Q: The target is a DNA-deoxyinosine glycosylase from unclassified Bacillota, possibly just one domain of it: MCDLPPDKSKTSLNHETTSLNPNAPSLNQNTSPLNQNTSPLNQNTSPLNQNAPSLTHPFEPVYDQNSRLLILGSFPSVKSRELGFYYSHPRNRFWRLIADLRGRRLPDSIDEKRRLLLDSGIALWDVCGECEVTASADASIKRVAVNDLAPIFAAAKIEAVFTNGRTAHELYMKHLFSIWGLNAVYLPSTSPANAAMNYDKLKSIWQNELYKLLDSK

The starting minibinder is: MDIFEKRPIVDSDDDGMLILLFPDGTIKFIDADTFKERYPGDITFEEFLEKGFENFSEEEYKALVEALQ

Here is the predicted structure of the unmutated complex.
């Protein structure tokens, strides 16, 4: 079966983001004060403040023993957390892009998305496992605790790491590179808000970086 | 490091939020209303998302970073 047309948008499929919220992370509302010596969860320069509100990464990583490359974002958006899976915003180009690079049709369900990744030798996760957030109107992340990549590296022979976006790249290089020893290859973000990167340009860059590993198995 | 000497890394999420990664490790999320409220210049939120800091004079860059901190 041939590839789905990558650049044909359906006129009936409205790609505007109707569910974009202001950055309003779900806060941990456990009101018990935690007055204890801080322990770093990961190699962040400062431990998370136990009394600050935080967000926890809601998804398990996708991988199996056949995974050969790892793609990391930074942390799932509000829409992806609401919909329950990575890059679930209807206008995010990630799933179309991977499907096009593999000659597969656009996956519709979580199971199809997982199958596309695993059939392609792709492990998927994000750098941030837990984030200290501000409660102010100017929501920001002050500190991150990064995910432990050990289960992925123990289960699969990961040959290369790629980051979807600059935030993921910066955080990986700062916190994870010294642990795992693999450089991360920067990839321009699949977010529809990355307006400087039209789909054809995005696909060309991703294809050029990924093709060796996708073609080799 | 002087935050005006090293420009923040510009990124975006699929909710249409601007992401700024500052040299001190702070990550700031800015929506369009907040951008419009704080930035005194003529560039729109959409133009900034498209162009980032690449077309800013040093003076415009400093003004924008001050407005968005």
């Amino acid at each position: 079966m041939c590839d789905l047309p990558p650049d044909k948008s359906k006129t009936s499929l409205n790609h505007e983001t109707t569910s974009l919220n202001p950055n309003a992370p779900s806060l941990n509302q456990n009101t018990s004060p935690l007055n204890q010596n801080t322990s770093p969860l990961n190699q962040n320069t400062s431990p998370l403040n136990q009394n600050a509100p935080s967000l926890t990464h809601p998804f398990e990583p996708v991988y199996d023993q056949n995974s050969r490359l790892l793609i990391l974002g930074s942390f799932p958006s509000v829409k992806s957390r609401e919909l329950g899976f990575y890059y679930s915003h209807p206008r995010n180009r990630f799933w179309r892009l991977i499907a096009d690079l593999r000659g597969r049709r656009l996956p519709d369900s979580i199971d199809e998305k997982r199958r596309l990744l695993l059939d392609s030798g792709i492990a998927l996760w994000d750098v941030c496992g837990e984030c200290e957030v501000t409660a102010s109107a100017d929501a920001s992340i002050k500190r991150v605790a990064v995910n432990d990549l050990a289960p992925i590296f123990a289960a699969a022979k990961i040959e290369a790491v790629f980051t979807n976006g600059r935030t993921a790249h910066e955080l990986y290089m700062k916190h994870l590179f010294s642990i795992w020893g693999l450089n991360a290859v920067y990839l321009p973000s699949t977010s529809p808000a990355n307006a400087a990167m039209n789909y054809d340009k995005l696909k060309s860059i991703w294809q050029n970086e990924l093709y060796k590993l996708l073609d080799s198995k | 490091m002087d935050i005006f000497e090293k420009r923040p890394i510009v990124d975006s999420d699929d909710d249409g939020m601007l992401i700024l990664l500052f040299p001190d490790g702070t990550i700031k999320f800015i929506d369009a209303d907040t951008f419009k409220e704080r930035y005194p210049g003529d560039i729109t939120f959409e133009e900034f998302l498209e162009k980032g800091f690449e077309n800013f004079s040093e003076e415009e860059y400093k003004a924008l970073v001050e407005a968005l901190q």

A: All the structures and binding effects discussed here come from computation, not measurement.

Q: The binder's Ile27 pairs its strand backbone with the target's Ile141 and packs against that residue. Does the Ile27Glu variant weaken or strengthen the association?

A: It is predicted to weaken it, so the starting design remains the baseline, the best so far. The variant has no reliable bound pose. Glutamate could make the same backbone hydrogen bond, so the likely problem is a charged side chain against a hydrophobic neighbor.

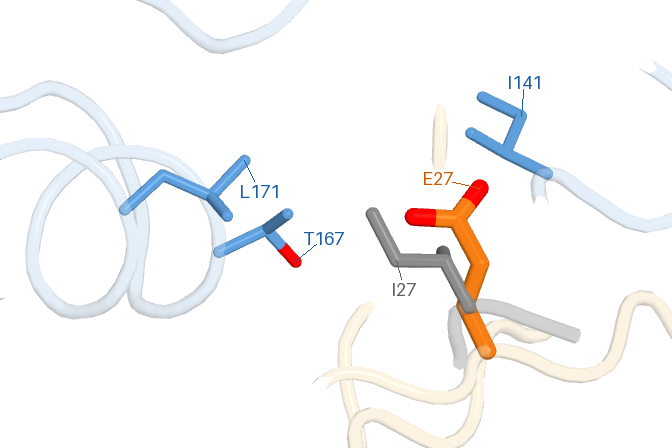
Ile27Glu, laid onto the earlier pose, near target Ile141, Thr167 and Leu171, with the old side chain gray, the new one orange and target residues blue. Here and below, any dashes link polar atoms that lie close in one sampled model; some don't hold up in repeat predictions, and the text doesn't count them.

Q: Met17, in the binder's second strand, has no consistent contact with the target. Suppose someone swaps in Met17Ile. Is that an upgrade for binding?

A: No, the prediction is more of a wash, and Met17 stays. The pose shifts and isoleucine grazes the target's Ala193, probably too lightly to matter.

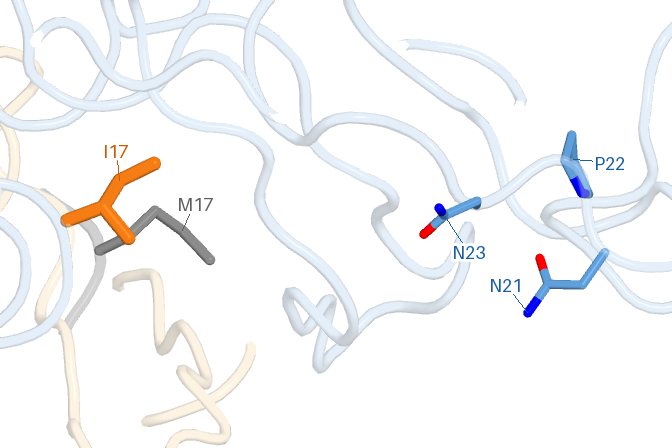
Met17Ile with target Asn21, Pro22 and Asn23.

Q: Asp14 sits in a binder loop, against the target's Ser77. My claim is that Asp14Pro impairs recognition. True?

A: True, recognition is expected to suffer, and the replacement is dropped. No convincing complex emerges. Proline removes both the carboxylate and the backbone NH, and it restricts the loop's shape. Any of these could spoil the fit to this polar patch.

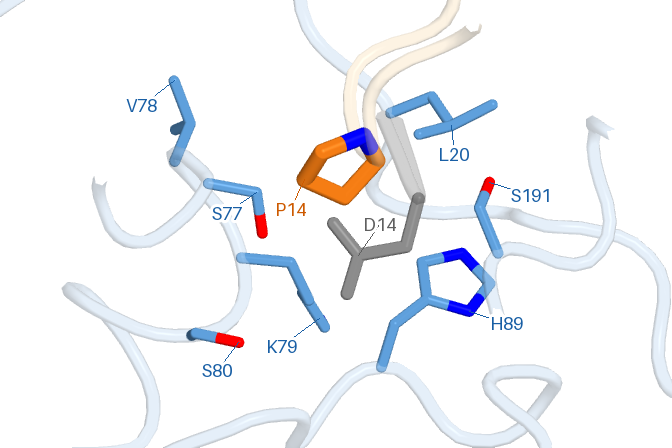
Ask14Pro is Asp14Pro's position laid onto the earlier pose, near target Ser77, Val78, Lys79 and His89.

Q: Ile9, in the binder's first strand, rests on the target's helix residues Arg166 and Glu170. Does Ile9Gln weaken binding?

A: Yes, in the model it does, leaving the pose uncertain, so Ile9 is kept. Although both target residues are charged, their side chains have hydrocarbon stems that isoleucine can lie against. Glutamine probably covers those less well, and it is also less inclined to form a strand.

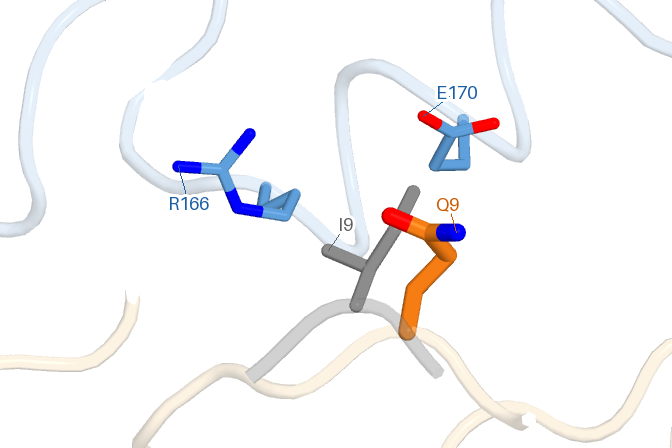
Ile9Gln with target Arg166 and Glu170.

Q: In the binder's third strand, Thr26 brushes the target's Ile141 and Lys142, while Phe29 packs against Ile141 and makes a backbone hydrogen bond with Ala139. Does Thr26Glu/Phe29Met weaken or strengthen the association?

A: It strengthens the computed association, and this variant becomes the baseline. Glu26 forms a salt bridge with Lys142 and a hydrogen bond to the target's Ser140, and lies against both. Met29 keeps the backbone bond but here loses the packing on Ile141. The new charge pair is a plausible source of the gain, though the two replacements arrive together and neither can take the credit alone.

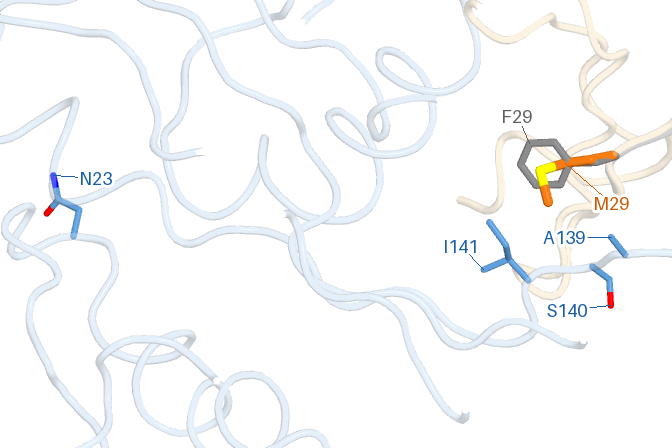
Phe29Met with target Ala139, Ser140 and Ile141.

Q: The binder's Gly16, in the second strand, just reaches the target's Ser191 and Ala193, and its Glu50, in the second helix, leans on Ala196. Would Gly16Trp/Glu50Leu be an upgrade?

A: No, a large predicted downgrade, and neither replacement is kept. The model cannot place the binder with confidence. Putting the largest side chain where there was none could crowd the target's loop or distort the binder, but a contribution from Leu50 cannot be excluded.

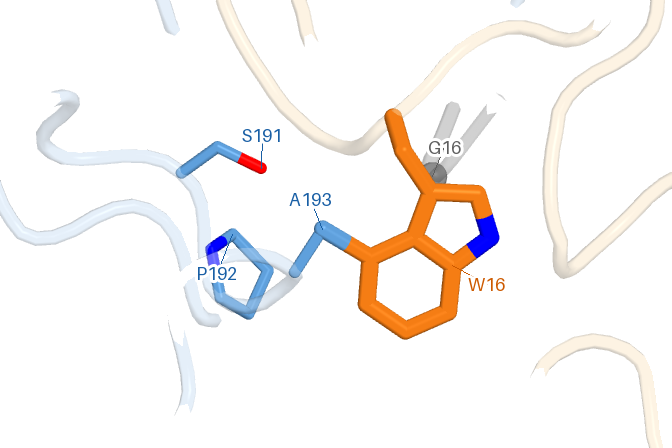
Gly16Trp with target Ser191, Pro192 and Ala193.

Q: The binder's Ile9 lies on target Arg166 and Glu170, and its Glu26 engages Ser140 and Lys142. Is it true that Ile9His/Glu26Ser impairs recognition?

A: True, modelled recognition is severely impaired, and the baseline stands. There is no dependable pose to inspect. Serine cannot form the salt bridge, and histidine, like glutamine, is a more polar substitute for Ile9. Either change or both could be responsible.

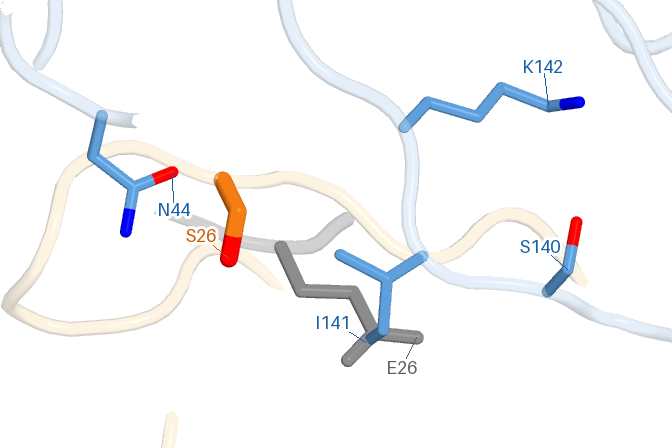
Glu26Ser with target Ser140, Ile141 and Lys142.

Q: Back at the binder's Ile27, with its backbone pairing and side-chain packing on the target's Ile141, does Ile27Leu weaken binding?

A: Yes, binding is predicted to weaken, with no settled pose, and isoleucine stays. Since leucine and glutamate both fare worse, hydrophobicity alone seems insufficient. Isoleucine branches right next to the backbone, which favors a strand and may give the particular shape this spot needs.

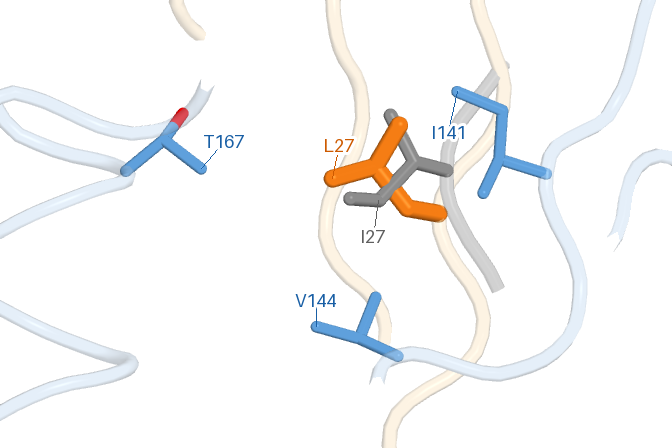
Ile27Leu with target Ile141, Val144 and Thr167.

Q: Ser12, in the binder's first strand, makes a hydrogen bond to the target's Ser191. Does Ser12Gly weaken or strengthen the association?

A: It strengthens it greatly in the prediction, giving a new baseline. Gly12 only skims the target's Ser189, Ser191 and Ala193, but contacts change elsewhere. The binder's Phe53 now packs against Ala193 and Asn194, and its Glu54 forms a salt bridge with Arg166. Meanwhile, binder Asp14 loses a hydrogen bond to Ser80, and binder Glu50 eases off Ala196.

Removing the side chain may let the binder settle more closely against this target loop, or glycine may allow a better backbone shape. Either way, the new contacts seem to outweigh the lost ones.

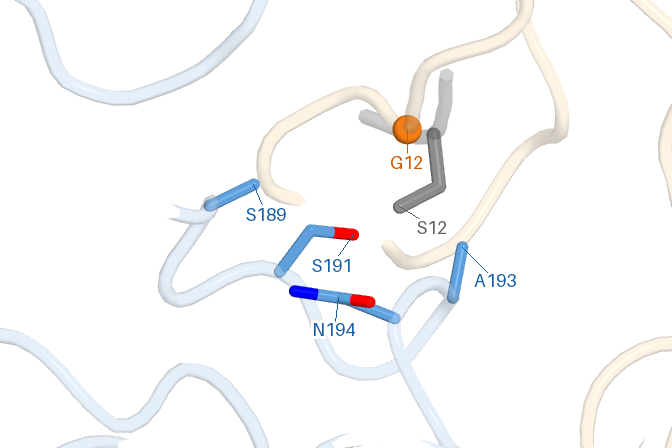
Ser12Gly with target Ser189, Ser191, Ala193 and Asn194.

Q: The binder's Glu26 has its salt bridge with the target's Lys142, and Leu49, in the binder's second helix, packs against the target's Ala193. Is Glu26Ser/Leu49Lys an upgrade?

A: No, the calculation shows a steep downgrade with no trustworthy pose, so both old residues remain. The variant gives up a charge pair and puts a charge at a hydrophobic contact. Both variants containing Ser26 do badly, which hints that Glu26 matters, but each includes another replacement.

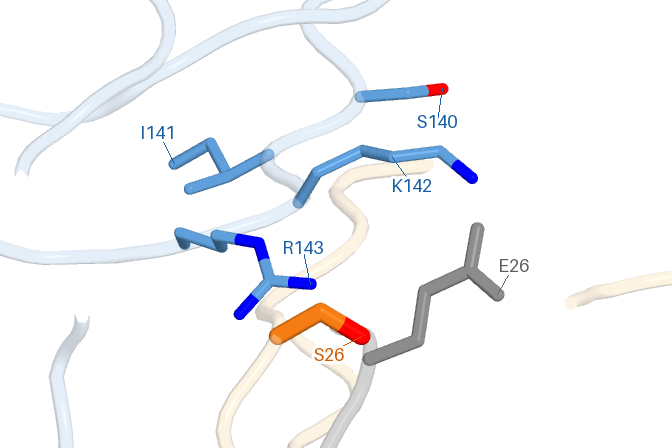
Glu26Ser with target Ser140, Lys142 and Arg143.

Q: The binder's Asp11, in the first strand, nestles against target Gly165, Arg166 and Thr167. It hydrogen-bonds to the backbone of the last two and to the Thr167 side chain. Asp11Glu impairs recognition: true or not?

A: True, and the predicted loss is large, so Asp11 stays. Glutamate keeps those hydrogen bonds, but it no longer packs against Thr167, and the pose shifts. The binder's Asp13 loses its backbone bond to Ser191. Its Asp14 gives up contacts with Ser77 and Tyr87 while gaining others with His89 and Asn92.

An acidic group suits the exposed backbone NH groups at the start of a target helix. The extra methylene probably means it can stay there only by displacing the neighboring binder loop.

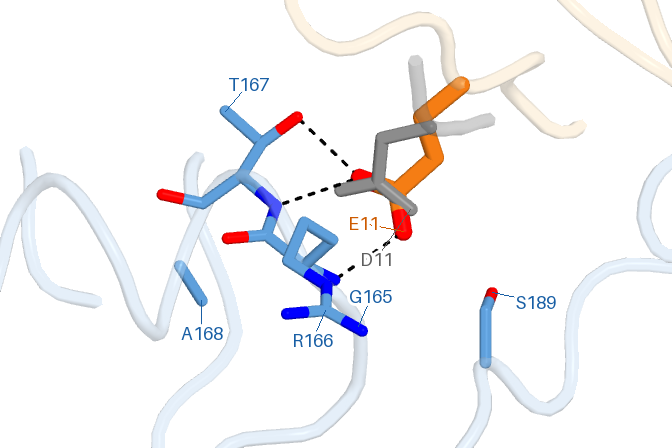
Asp11Glu with target Gly165, Arg166 and Thr167.

Q: Lys28, in the binder's third strand, lies against the target's Ser140. Does Lys28Arg weaken binding?

A: No, computed binding looks unaffected, and lysine is retained. Arginine keeps that contact and adds a salt bridge with the target's Asp138. Lysine makes the same bridge in the starting design, so the two may be largely interchangeable here.

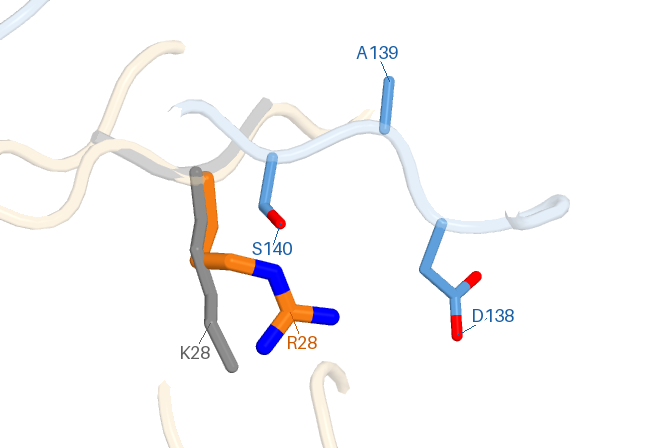
Lys28Arg with target Asp138, Ala139 and Ser140.

Q: In this baseline, Arg38 in the binder's first helix lightly touches target Ala137 and Asp138, and the binder's Glu50 grazes Ala195 and Ala196. Does Arg38Leu/Glu50Tyr weaken or strengthen the association?

A: It is expected to weaken it sharply, and the variant is set aside. Tyr50 packs against Ala196, but Leu38 has no lasting target contact. The binder's Phe53 comes off Ala193 and Asn194, its Asp14 loses a bond to the Ser77 backbone, and its Lys28 ends up near the target's like-charged Lys142. Tyrosine's bulk may disturb the Phe53 contact, or losing the positive charge near Asp138 may hurt. The pair does not separate these effects.

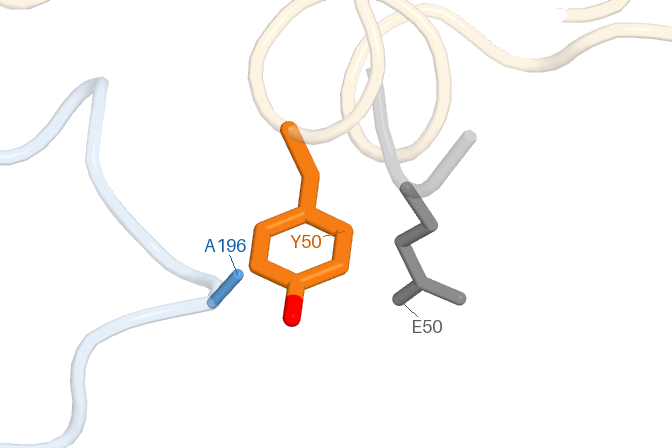
Glu50Tyr near target Ala196, with the old binder laid onto the new pose.

Q: With binder Glu50 still at the fringe of target Ala195 and Ala196, suppose someone swaps in Glu50Lys alone. An upgrade?

A: Yes, a predicted upgrade, and it becomes the baseline. Lysine touches the same alanines just as faintly, the pose shifts, and the binder's Asp14 loses its bond to the Ser77 backbone. These contacts do not explain the gain. A change in the charge balance of this acidic binder is one possibility.

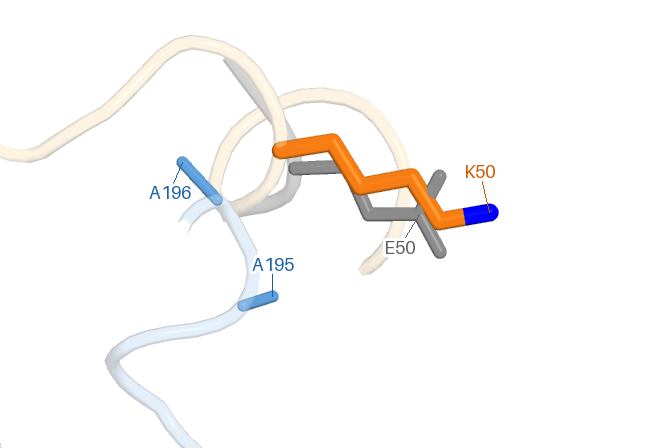
Glu50Lys with target Ala195 and Ala196.

Q: The binder's Asp14 now packs against target Ser77 and Tyr87, and its backbone hydrogen-bonds to Asn92. Is it true that Asp14Glu impairs recognition?

A: Not true; modelled recognition stays steady, and Asp14 is kept. The pose shifts, and glutamate preserves those contacts while reaching the target's Pro76 and hydrogen-bonding to Ser77 and Ser80. It also approaches the target's Asp126, where repulsion may cancel the benefit. This loop position tolerates a longer acid, whereas position 11 does not.

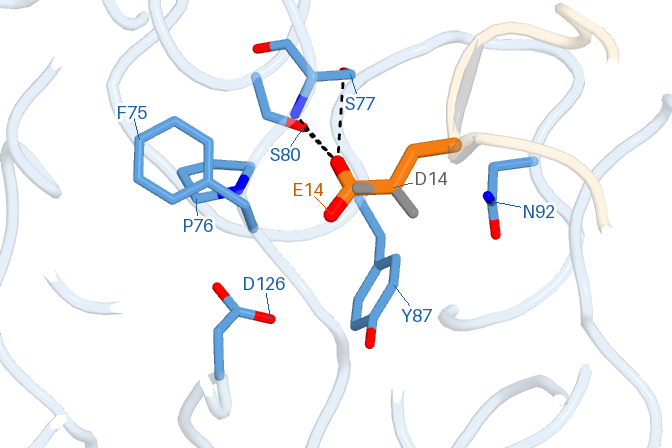
Asp14Glu with target Pro76, Ser77, Ser80, Tyr87, Asn92 and Asp126.

Q: Which design is best overall?

A: The one carrying Ser12Gly/Thr26Glu/Phe29Met/Glu50Lys, which has a confidently modelled interface and is predicted to bind far better than the start: MDIFEKRPIVDGDDDGMLILLFPDGEIKMIDADTFKERYPGDITFEEFLKKGFENFSEEEYKALVEALQ

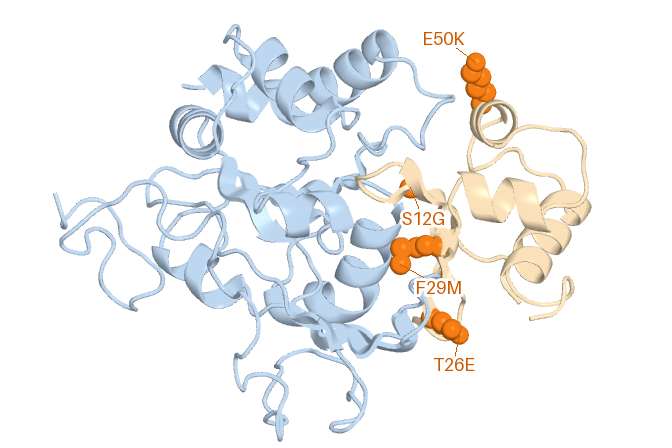
The final complex, with the target pale blue, the binder pale orange and side chains that differ from the start as orange spheres.

Q: What does this target want from a binder?

A: At the target's helix, the predictions favor a short acid at binder position 11, bonding to Arg166 and Thr167, and isoleucine at 9, lying on Arg166 and Glu170. The binder's Leu21 and Glu54 add packing on Glu170 and a salt bridge with Arg166, respectively.

Along the target's strand, they favor isoleucine at 27, paired backbone to backbone with Ile141, and probably an acid at 26 facing Lys142. In the final model, binder Met29 packs against Ala139 and Ile141, and binder Arg38 pairs with Asp138. Either lysine or arginine suits position 28.

At the target's loops, they favor glycine at 12, followed by an acidic stretch: Asp13 bonds through its backbone to Ser191, either acid serves at 14, and Asp15 bonds to Ser77 and the backbone of Val78 and Lys79. The binder's hydrophobic Leu49 and Phe53 cover Ala193, and lysine is preferred to glutamate at 50.

The predictions argue against a longer acid at 11, proline at 14, polar residues at 9, and glutamate or even leucine at 27. Bulk at 16, serine at 26, leucine at 38, lysine at 49, and leucine or tyrosine at 50 are also suspect, though each appears only alongside another replacement.